User: The target is the (S)-ureidoglycine aminohydrolase cupin domain-containing protein from Spermatophyta.

Target sequence: MASMFMAPTFSLLSVNRSSSGCRKPDCTPRQYHAITMRIEKPLEELYNVRVERQVSPKRLEELGVSRWSIWKTGKSRLPWDWHVDQLVYIEEGEVRVVPDGSKKYMQFVAGDLVRYPKWFEADLFFNGPYQERYRFRAYGDD

Starting minibinder sequence: QKKRKRRIMRALYKMVLEAMEENDELSDEEREQVDQVLQLLQKLYAYASVSVIEEFYESAEGLSISELQDILEKALASQ

Backbone model:
């Protein structure tokens, strides 16, 4: 690829990006910026996990969350495979969600409303007492 | 093993969801019960081995939603 495989924008590594970024004068600030923006999609967007952070009481009332079922767990690691869309409102604790095939995680905390899509597969990590309210979107629901 | 486990779980979910579709409208209580069964199925996937899930699947055919909830709760209690 000596020819036109110039896309080694990454081979801008010929520019010294060794362990200390300051050692080499910046030679590619614009490309670094562009590359970073290109890679920096939120994990939630990549896996179609929707979150509303710190949901207002008005929003919760509109959804009827007080009538949703409750689920609790302690510190644990659980594999999860959604066969139906699930809405989750977290009342206590936090969850870290590692999608299958990813080395990164999403994190959701008390006050967050999360929608996990059908066919999403992940490991869920709970680092303490955790309580949520949930409702599955059955077939045919919007 | 994981693929087989997922395939059986999909069949279990399908059974529950098809029963819901056969009922044009669910009361609030019936919807809550279905939600609880769906959550128990996720717990079965999370906690149980494939052999336990296979055995459960064989025993689940023809059960009502209430009967299914009962055996799910018993199966998970032994985990």
């Amino acid at each position: 690829m000596a020819s036109m495989f110039m896309a080694p924008t990454f081979s801008l590594l010929s520019v010294n990006r060794s362990s200390s970024g300051c050692r080499k004068p910046d030679c590619t600030p614009r490309q670094y910026h562009a590359i970073t923006m290109r890679i920096e999609k939120p994990l939630e967007e990549l896996y179609n996990v929707r979150v509303e952070r710190q949901v207002s009481p008005k929003r919760l009332e509109e959804l009827g969350v007080s009538r949703w079922s409750i689920w609790k767990t302690g510190k644990s690691r659980l594999p999860w495979d959604w066969h139906v869309d699930q809405l989750v409102y977290i009342e206590e604790g936090e969850v870290r969600v590692v999608p299958d095939g990813s080395k990164k995680y999403m994190q959701f905390v008390a006050g967050d409303l999360v929608r996990y899509p059908k066919w999403f597969e992940a490991d869920l990590f709970f680092n303490g007492p955790y309580q949520e309210r949930y409702r599955f979107r059955a077939y045919g629901d919007d | 093993q994981k693929k087989r486990k997922r395939r059986i779980m999909r069949a279990l979910y399908k059974m529950v969801l098809e029963a819901m579709e056969e009922n044009d409208e669910l009361s609030d209580e019936e919807r809550e019960q279905v939600d609880q069964v769906l959550q128990l199925l996720q717990k079965l996937y999370a906690y149980a081995s494939v052999s336990v899930i296979e055995e459960f699947y064989e025993s689940a055919e023809g059960l009502s939603i209430s009967e299914l909830q009962d055996i799910l709760e018993k199966a998970l209690a032994s985990q």

Reply: All structures and binding outcomes here are computed predictions, not measurements.

User: The first trial pairs K2R with L38I. Binder Lys2 has no steady contact, while Leu38 rests against target Phe136. What do these edits do to the interaction?

Reply: They are predicted to loosen it greatly, and no reliable bound arrangement emerges. Isoleucine branches near the backbone and may fit Phe136 less well, but either edit could be responsible. The starting sequence remains the working design.

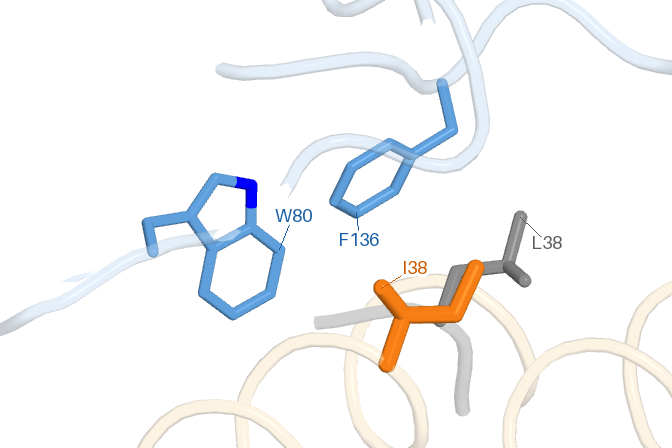
L38I near target Trp80 and Phe136, with the old side chain gray, the new one orange and target residues blue. Each close-up shows one of several predicted models, with close polar atoms joined by dashes; the text goes by what most predictions agree on, which may be fewer bonds.

User: Next are R6Q and E21R, in the binder's first helix. Arg6 forms a salt bridge with target Glu121, and Glu21 only grazes target Tyr139. Is this variant worse at binding?

Reply: No, it's predicted to be better. Gln6 hydrogen-bonds to target Asp81 and Glu121, while Arg21 lies against Tyr139 and hydrogen-bonds to its backbone. Either end of the helix may be better anchored, so neither edit gets sole credit. Both enter the working design.

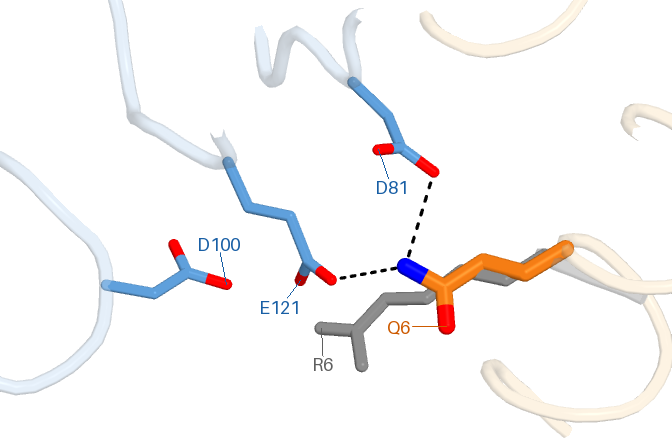
R6Q with target Asp81, Asp100 and Glu121.

User: Binder Lys2 now forms salt bridges with target Asp100 and Glu121, and Leu38 still meets Phe136. Is K2Y with L38M an upgrade?

Reply: No, a large predicted downgrade, with no dependable placement of the binder. Tyrosine lacks the charge that suits those acidic residues, though methionine's flexibility could also cost something. Both edits are dropped.

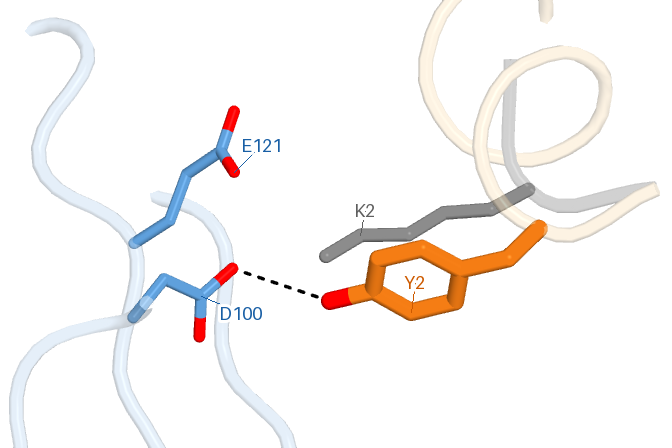
K2Y with target Asp100 and Glu121.

User: In the binder's second helix, Gln42 hydrogen-bonds to target Trp80 and touches it and Phe136, while Lys43 leans on target Trp71. How would Q42K with K43Y change the interaction?

Reply: It would weaken it considerably in the prediction. Lys42 keeps the packing without the hydrogen bond. Tyr43 hydrogen-bonds to Trp71 and touches both tryptophans, but binder Tyr45 loses target Pro79 and binder Ala46 loses Trp80. The longer side chains may displace the helix, and neither is kept.

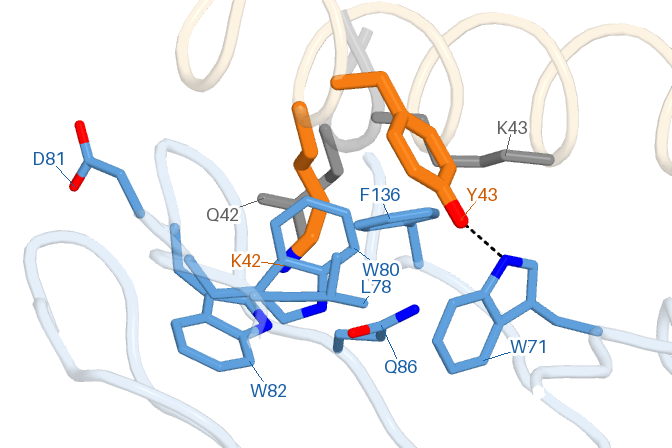
Q42K and K43Y near target Trp71, Trp80 and Phe136.

User: Binder Arg10 lies against target His83 and Trp119. Does the R10D variant bind more or less avidly than the working design?

Reply: Far less avidly, by prediction, and its position on the target becomes uncertain. Arginine's long, positive side chain suits aromatic rings, whereas aspartate is probably too short and brings negative charge toward an acidic patch. Arg10 stays.

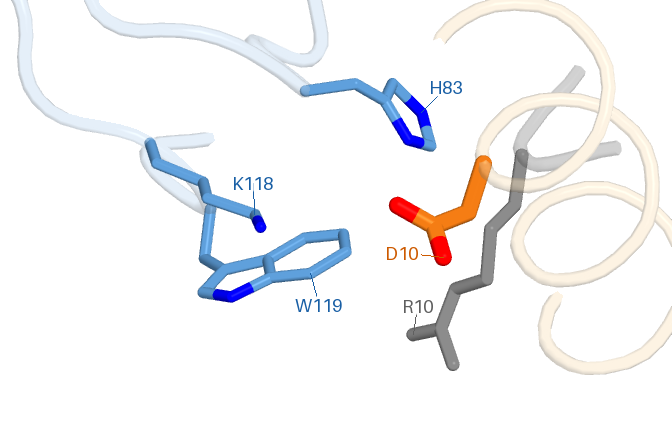
R10D with target His83, Lys118 and Trp119.

User: Binder Lys43 rests on target Trp71. Would you expect K43E to destabilise the complex?

Reply: No, the complex is predicted to be greatly stabilised. Glu43 keeps the packing and adds a hydrogen bond to Trp71, and binder Gln39 now touches that ring too. A carboxylate can accept a bond from the indole NH, which lysine cannot. Tyr43 also bonded there, so glutamate's size or charge may matter as well. K43E joins the working design.

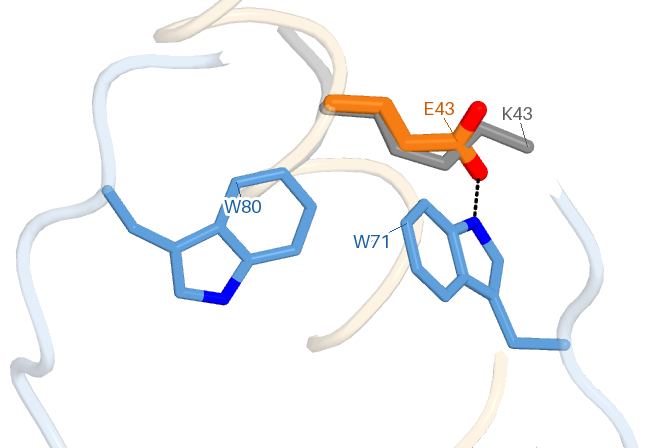
K43E with target Trp71 and Trp80.

User: Binder Gln42 sits against target Trp80, and Glu43 holds Trp71. Say what Q42N with E43G does to the interaction.

Reply: It loosens it sharply in the model. Asn42 still reaches Trp80, but Gly43 makes no lasting contact. Binder Gln39 gains a hydrogen bond to target Glu132, while binder Gln36 loses its bond to target Ser69. Releasing Trp71 and putting glycine in a helix are plausible costs, though Asn42 may contribute. Both are discarded.

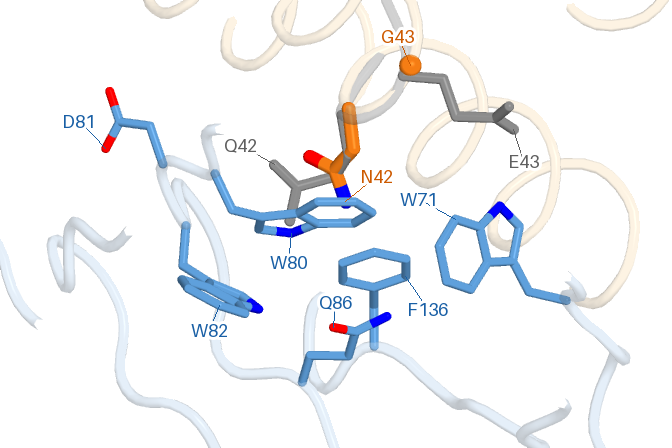
Q42N and E43G near target Trp71, Trp80 and Phe136.

User: Binder Gln39 touches target Trp71 and Tyr134 and hydrogen-bonds to target Gln86. Is the Q39N variant worse at binding?

Reply: No, predicted binding is comparable. Asn39 gives up Trp71 and Gln86 but lies against Tyr134 and Phe136, which may compensate. The working design keeps Gln39.

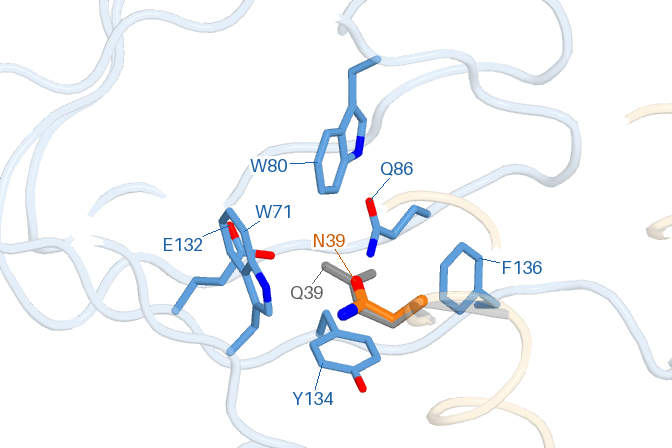
Q39N near target Trp71, Gln86, Tyr134 and Phe136.

User: Binder Asp28 has no stable contact with the target. Is D28E an upgrade?

Reply: No, more of a predicted sidegrade. The longer Glu28 forms a salt bridge with target Arg135, but such pairs often add little when exposed to water. Asp28 stays.

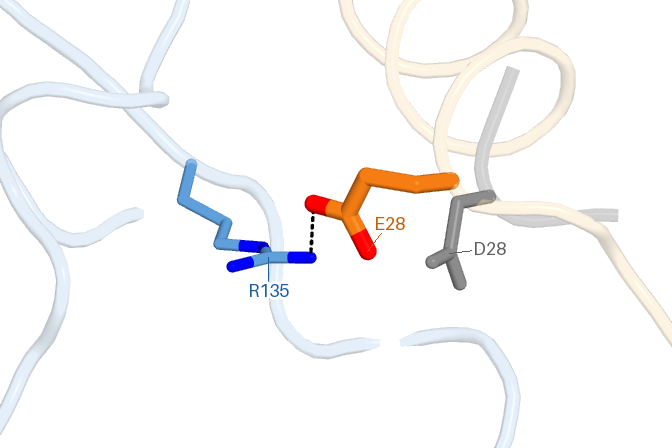
D28E with target Arg135.

User: Binder Met9 just brushes target His83. How would M9N change the interaction?

Reply: It is predicted to weaken it greatly. Asn9 only skims target Asp81 and His83. Binder Gln42 gains a hydrogen bond to Asp81's backbone, while the binder's Gln36 loses Ser69 and its Tyr45 loses Trp80. The local contacts explain little, but asparagine's poor helix propensity may matter. Met9 stays.

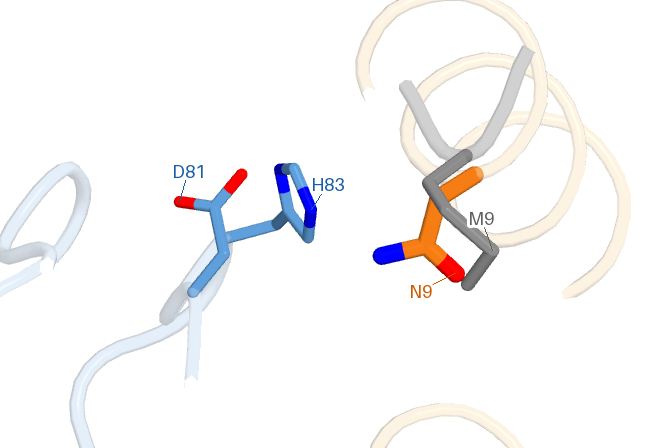
M9N with target Asp81 and His83.

User: Binder Tyr13 rests on target His83, and Leu38 on Phe136. Does Y13M with L38I bind more or less avidly?

Reply: Much less avidly, the prediction says. Both new residues keep those partners, and other contacts form, including binder Gln42 with His83's backbone, but binder Tyr45 comes off target Trp80. The helices may sit differently, with neither edit isolated as the cause. The pair is dropped.

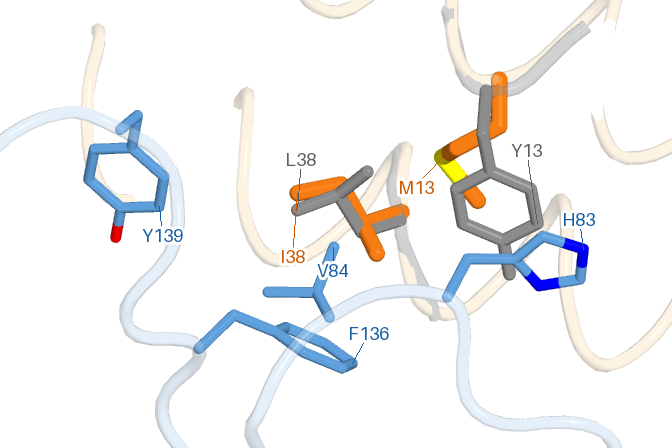
L38I and Y13M near target His83 and Phe136.

User: Binder Gln36 hydrogen-bonds to target Ser69, while Gln39 bonds to Gln86 and touches Trp71 and Tyr134. Would you expect Q36S with Q39V to destabilise the complex?

Reply: Yes, it is likely much less stable. Ser36 merely grazes Tyr134, and Val39 meets target Trp71, Tyr134 and Phe136 without bonding to Gln86. Asn39 lost that bond harmlessly, so losing Ser69 or weakening the helix seems more plausible. Both glutamines stay.

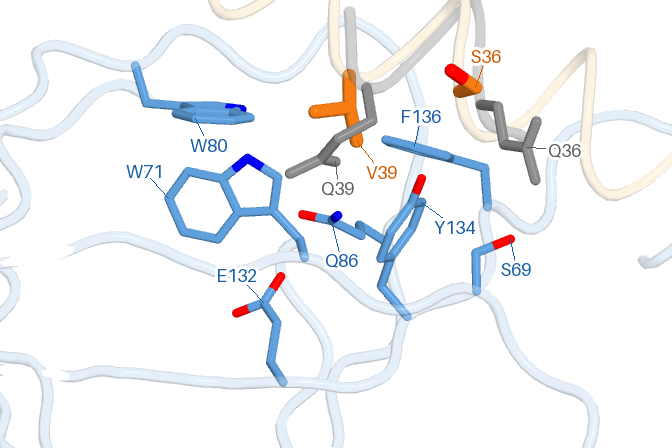
Q39V and Q36S near target Ser69, Trp71, Gln86 and Tyr134.

User: Binder Met20 lies against target Tyr139. What does M20W do to the interaction?

Reply: Nothing notable; the interaction is predicted to hold. Trp20 rests on target Ala138 instead, apparently an even trade. Met20 is retained.

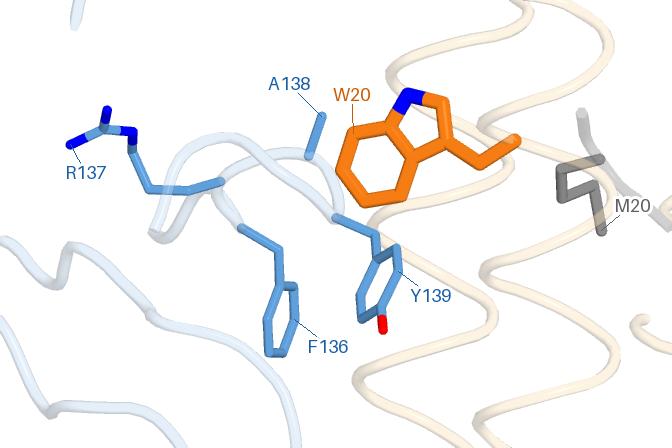
M20W with target Ala138 and Tyr139.

User: With binder Met20 on target Tyr139 and Gln42 on Trp80, is M20I with Q42Y worse at binding?

Reply: Yes, far worse by prediction. Ile20 loses steady contact. Tyr42 touches target Trp80, Asp81, Trp82 and Phe136 and hydrogen-bonds to His83's backbone, yet the binder's Gln36, Tyr45 and Ala46 lose Ser69, Trp80 and Pro79, respectively. The ring may lever the helix away, though Ile20 could share the blame. Neither is kept.

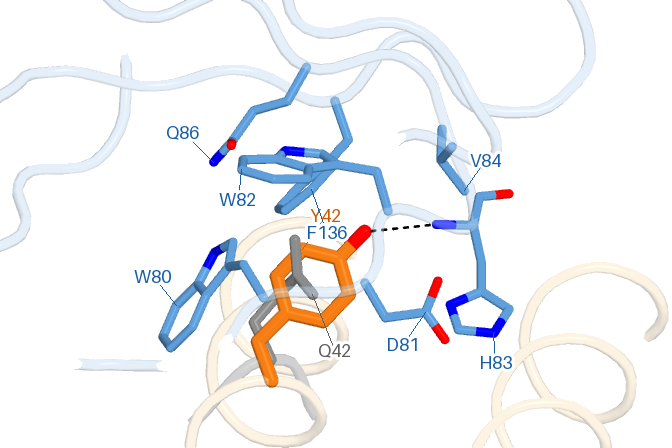
Q42Y near target Trp80, Asp81, Trp82, His83 and Phe136.

User: Binder Gln36 hydrogen-bonds to target Ser69. Is Q36E an upgrade?

Reply: No, it is computed to be a sidegrade. Glu36 keeps the bond, suggesting that reach and an accepting oxygen matter more than charge. Gln36 stays.

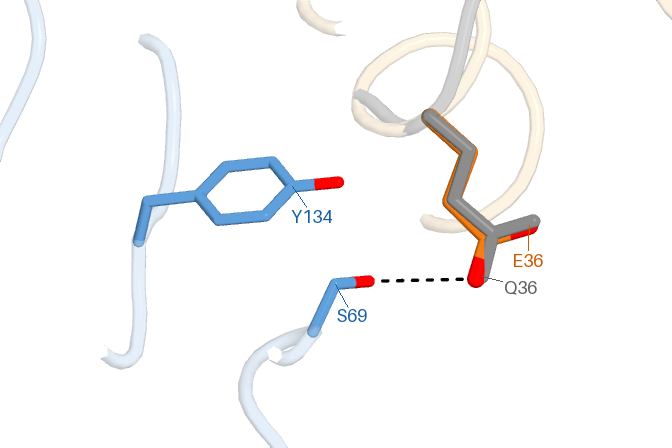
Q36E with target Ser69 and Tyr134.

User: Binder Tyr45 lies across target Pro79, Trp80 and Asp81. How would Y45R change the interaction?

Reply: It would weaken it markedly in the model. Arg45 forms a salt bridge with Asp81 but leaves Pro79 and Trp80. Binder Gln42 gains a bond to Asp81's backbone, while the binder's Ala46 loses Pro79 and its Lys2 loses Glu121. A charge pair apparently cannot replace the ring's broad packing, so Tyr45 stays.

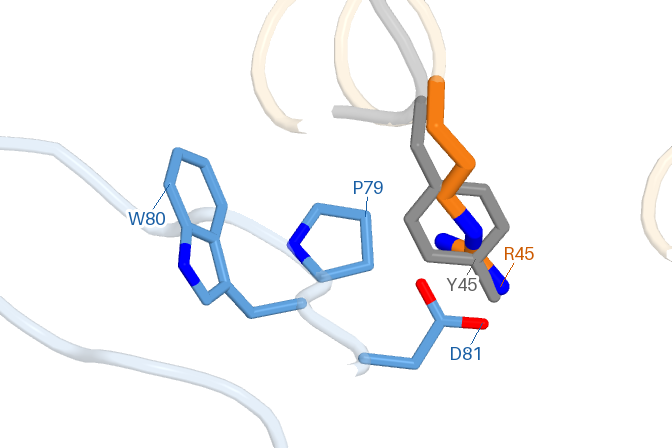
Y45R with target Pro79, Trp80 and Asp81.

User: Which design is best overall, and what does this target want?

Reply: The best carries R6Q, E21R and K43E, and is predicted to bind far better than the start, with a confidently modelled interface.

Final sequence: QKKRKQRIMRALYKMVLEAMRENDELSDEEREQVDQVLQLLQELYAYASVSVIEEFYESAEGLSISELQDILEKALASQ

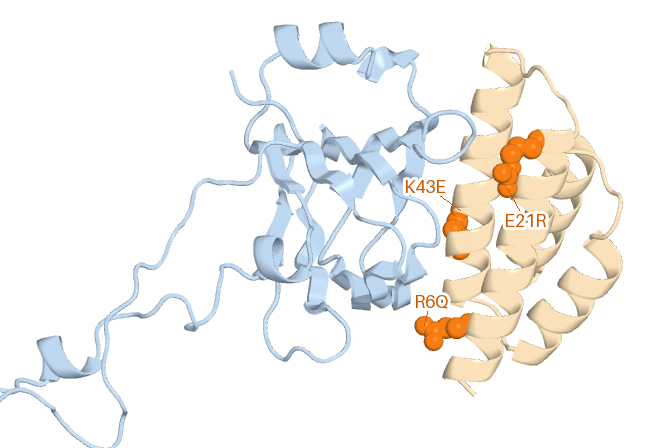
The final complex, with the target pale blue, the binder pale orange and side chains that differ from the start as orange spheres.

On the binder's first helix, the predictions favor a long, positive side chain at position 10 against target His83 and Trp119, and methionine over asparagine at 9. They also favor Gln6 by the target's acidic patch and Arg21 on Tyr139, tested only together. Binder Lys2, paired with target Asp100 and Glu121, and Tyr13, on His83, look worth keeping, though neither was changed alone.

On the second helix, the clearest preferences are glutamate at 43 for target Trp71 and an aromatic ring at 45 over target Pro79 and Trp80. Paired edits tentatively support Leu38 against target Phe136 and a medium-sized polar residue, Gln42, against Trp80. Position 36 accepts glutamine or glutamate for target Ser69, and 39 accepts either amide. The binder's Arg31, Asp35, Ala46 and Tyr47 also contact the target but are untested.

The predictions discourage trading aromatic packing for a salt bridge, placing aspartate at 10, and, less certainly, introducing glycine or beta-branched residues into the helices. They also caution against added bulk at 42, where new contacts come with losses elsewhere.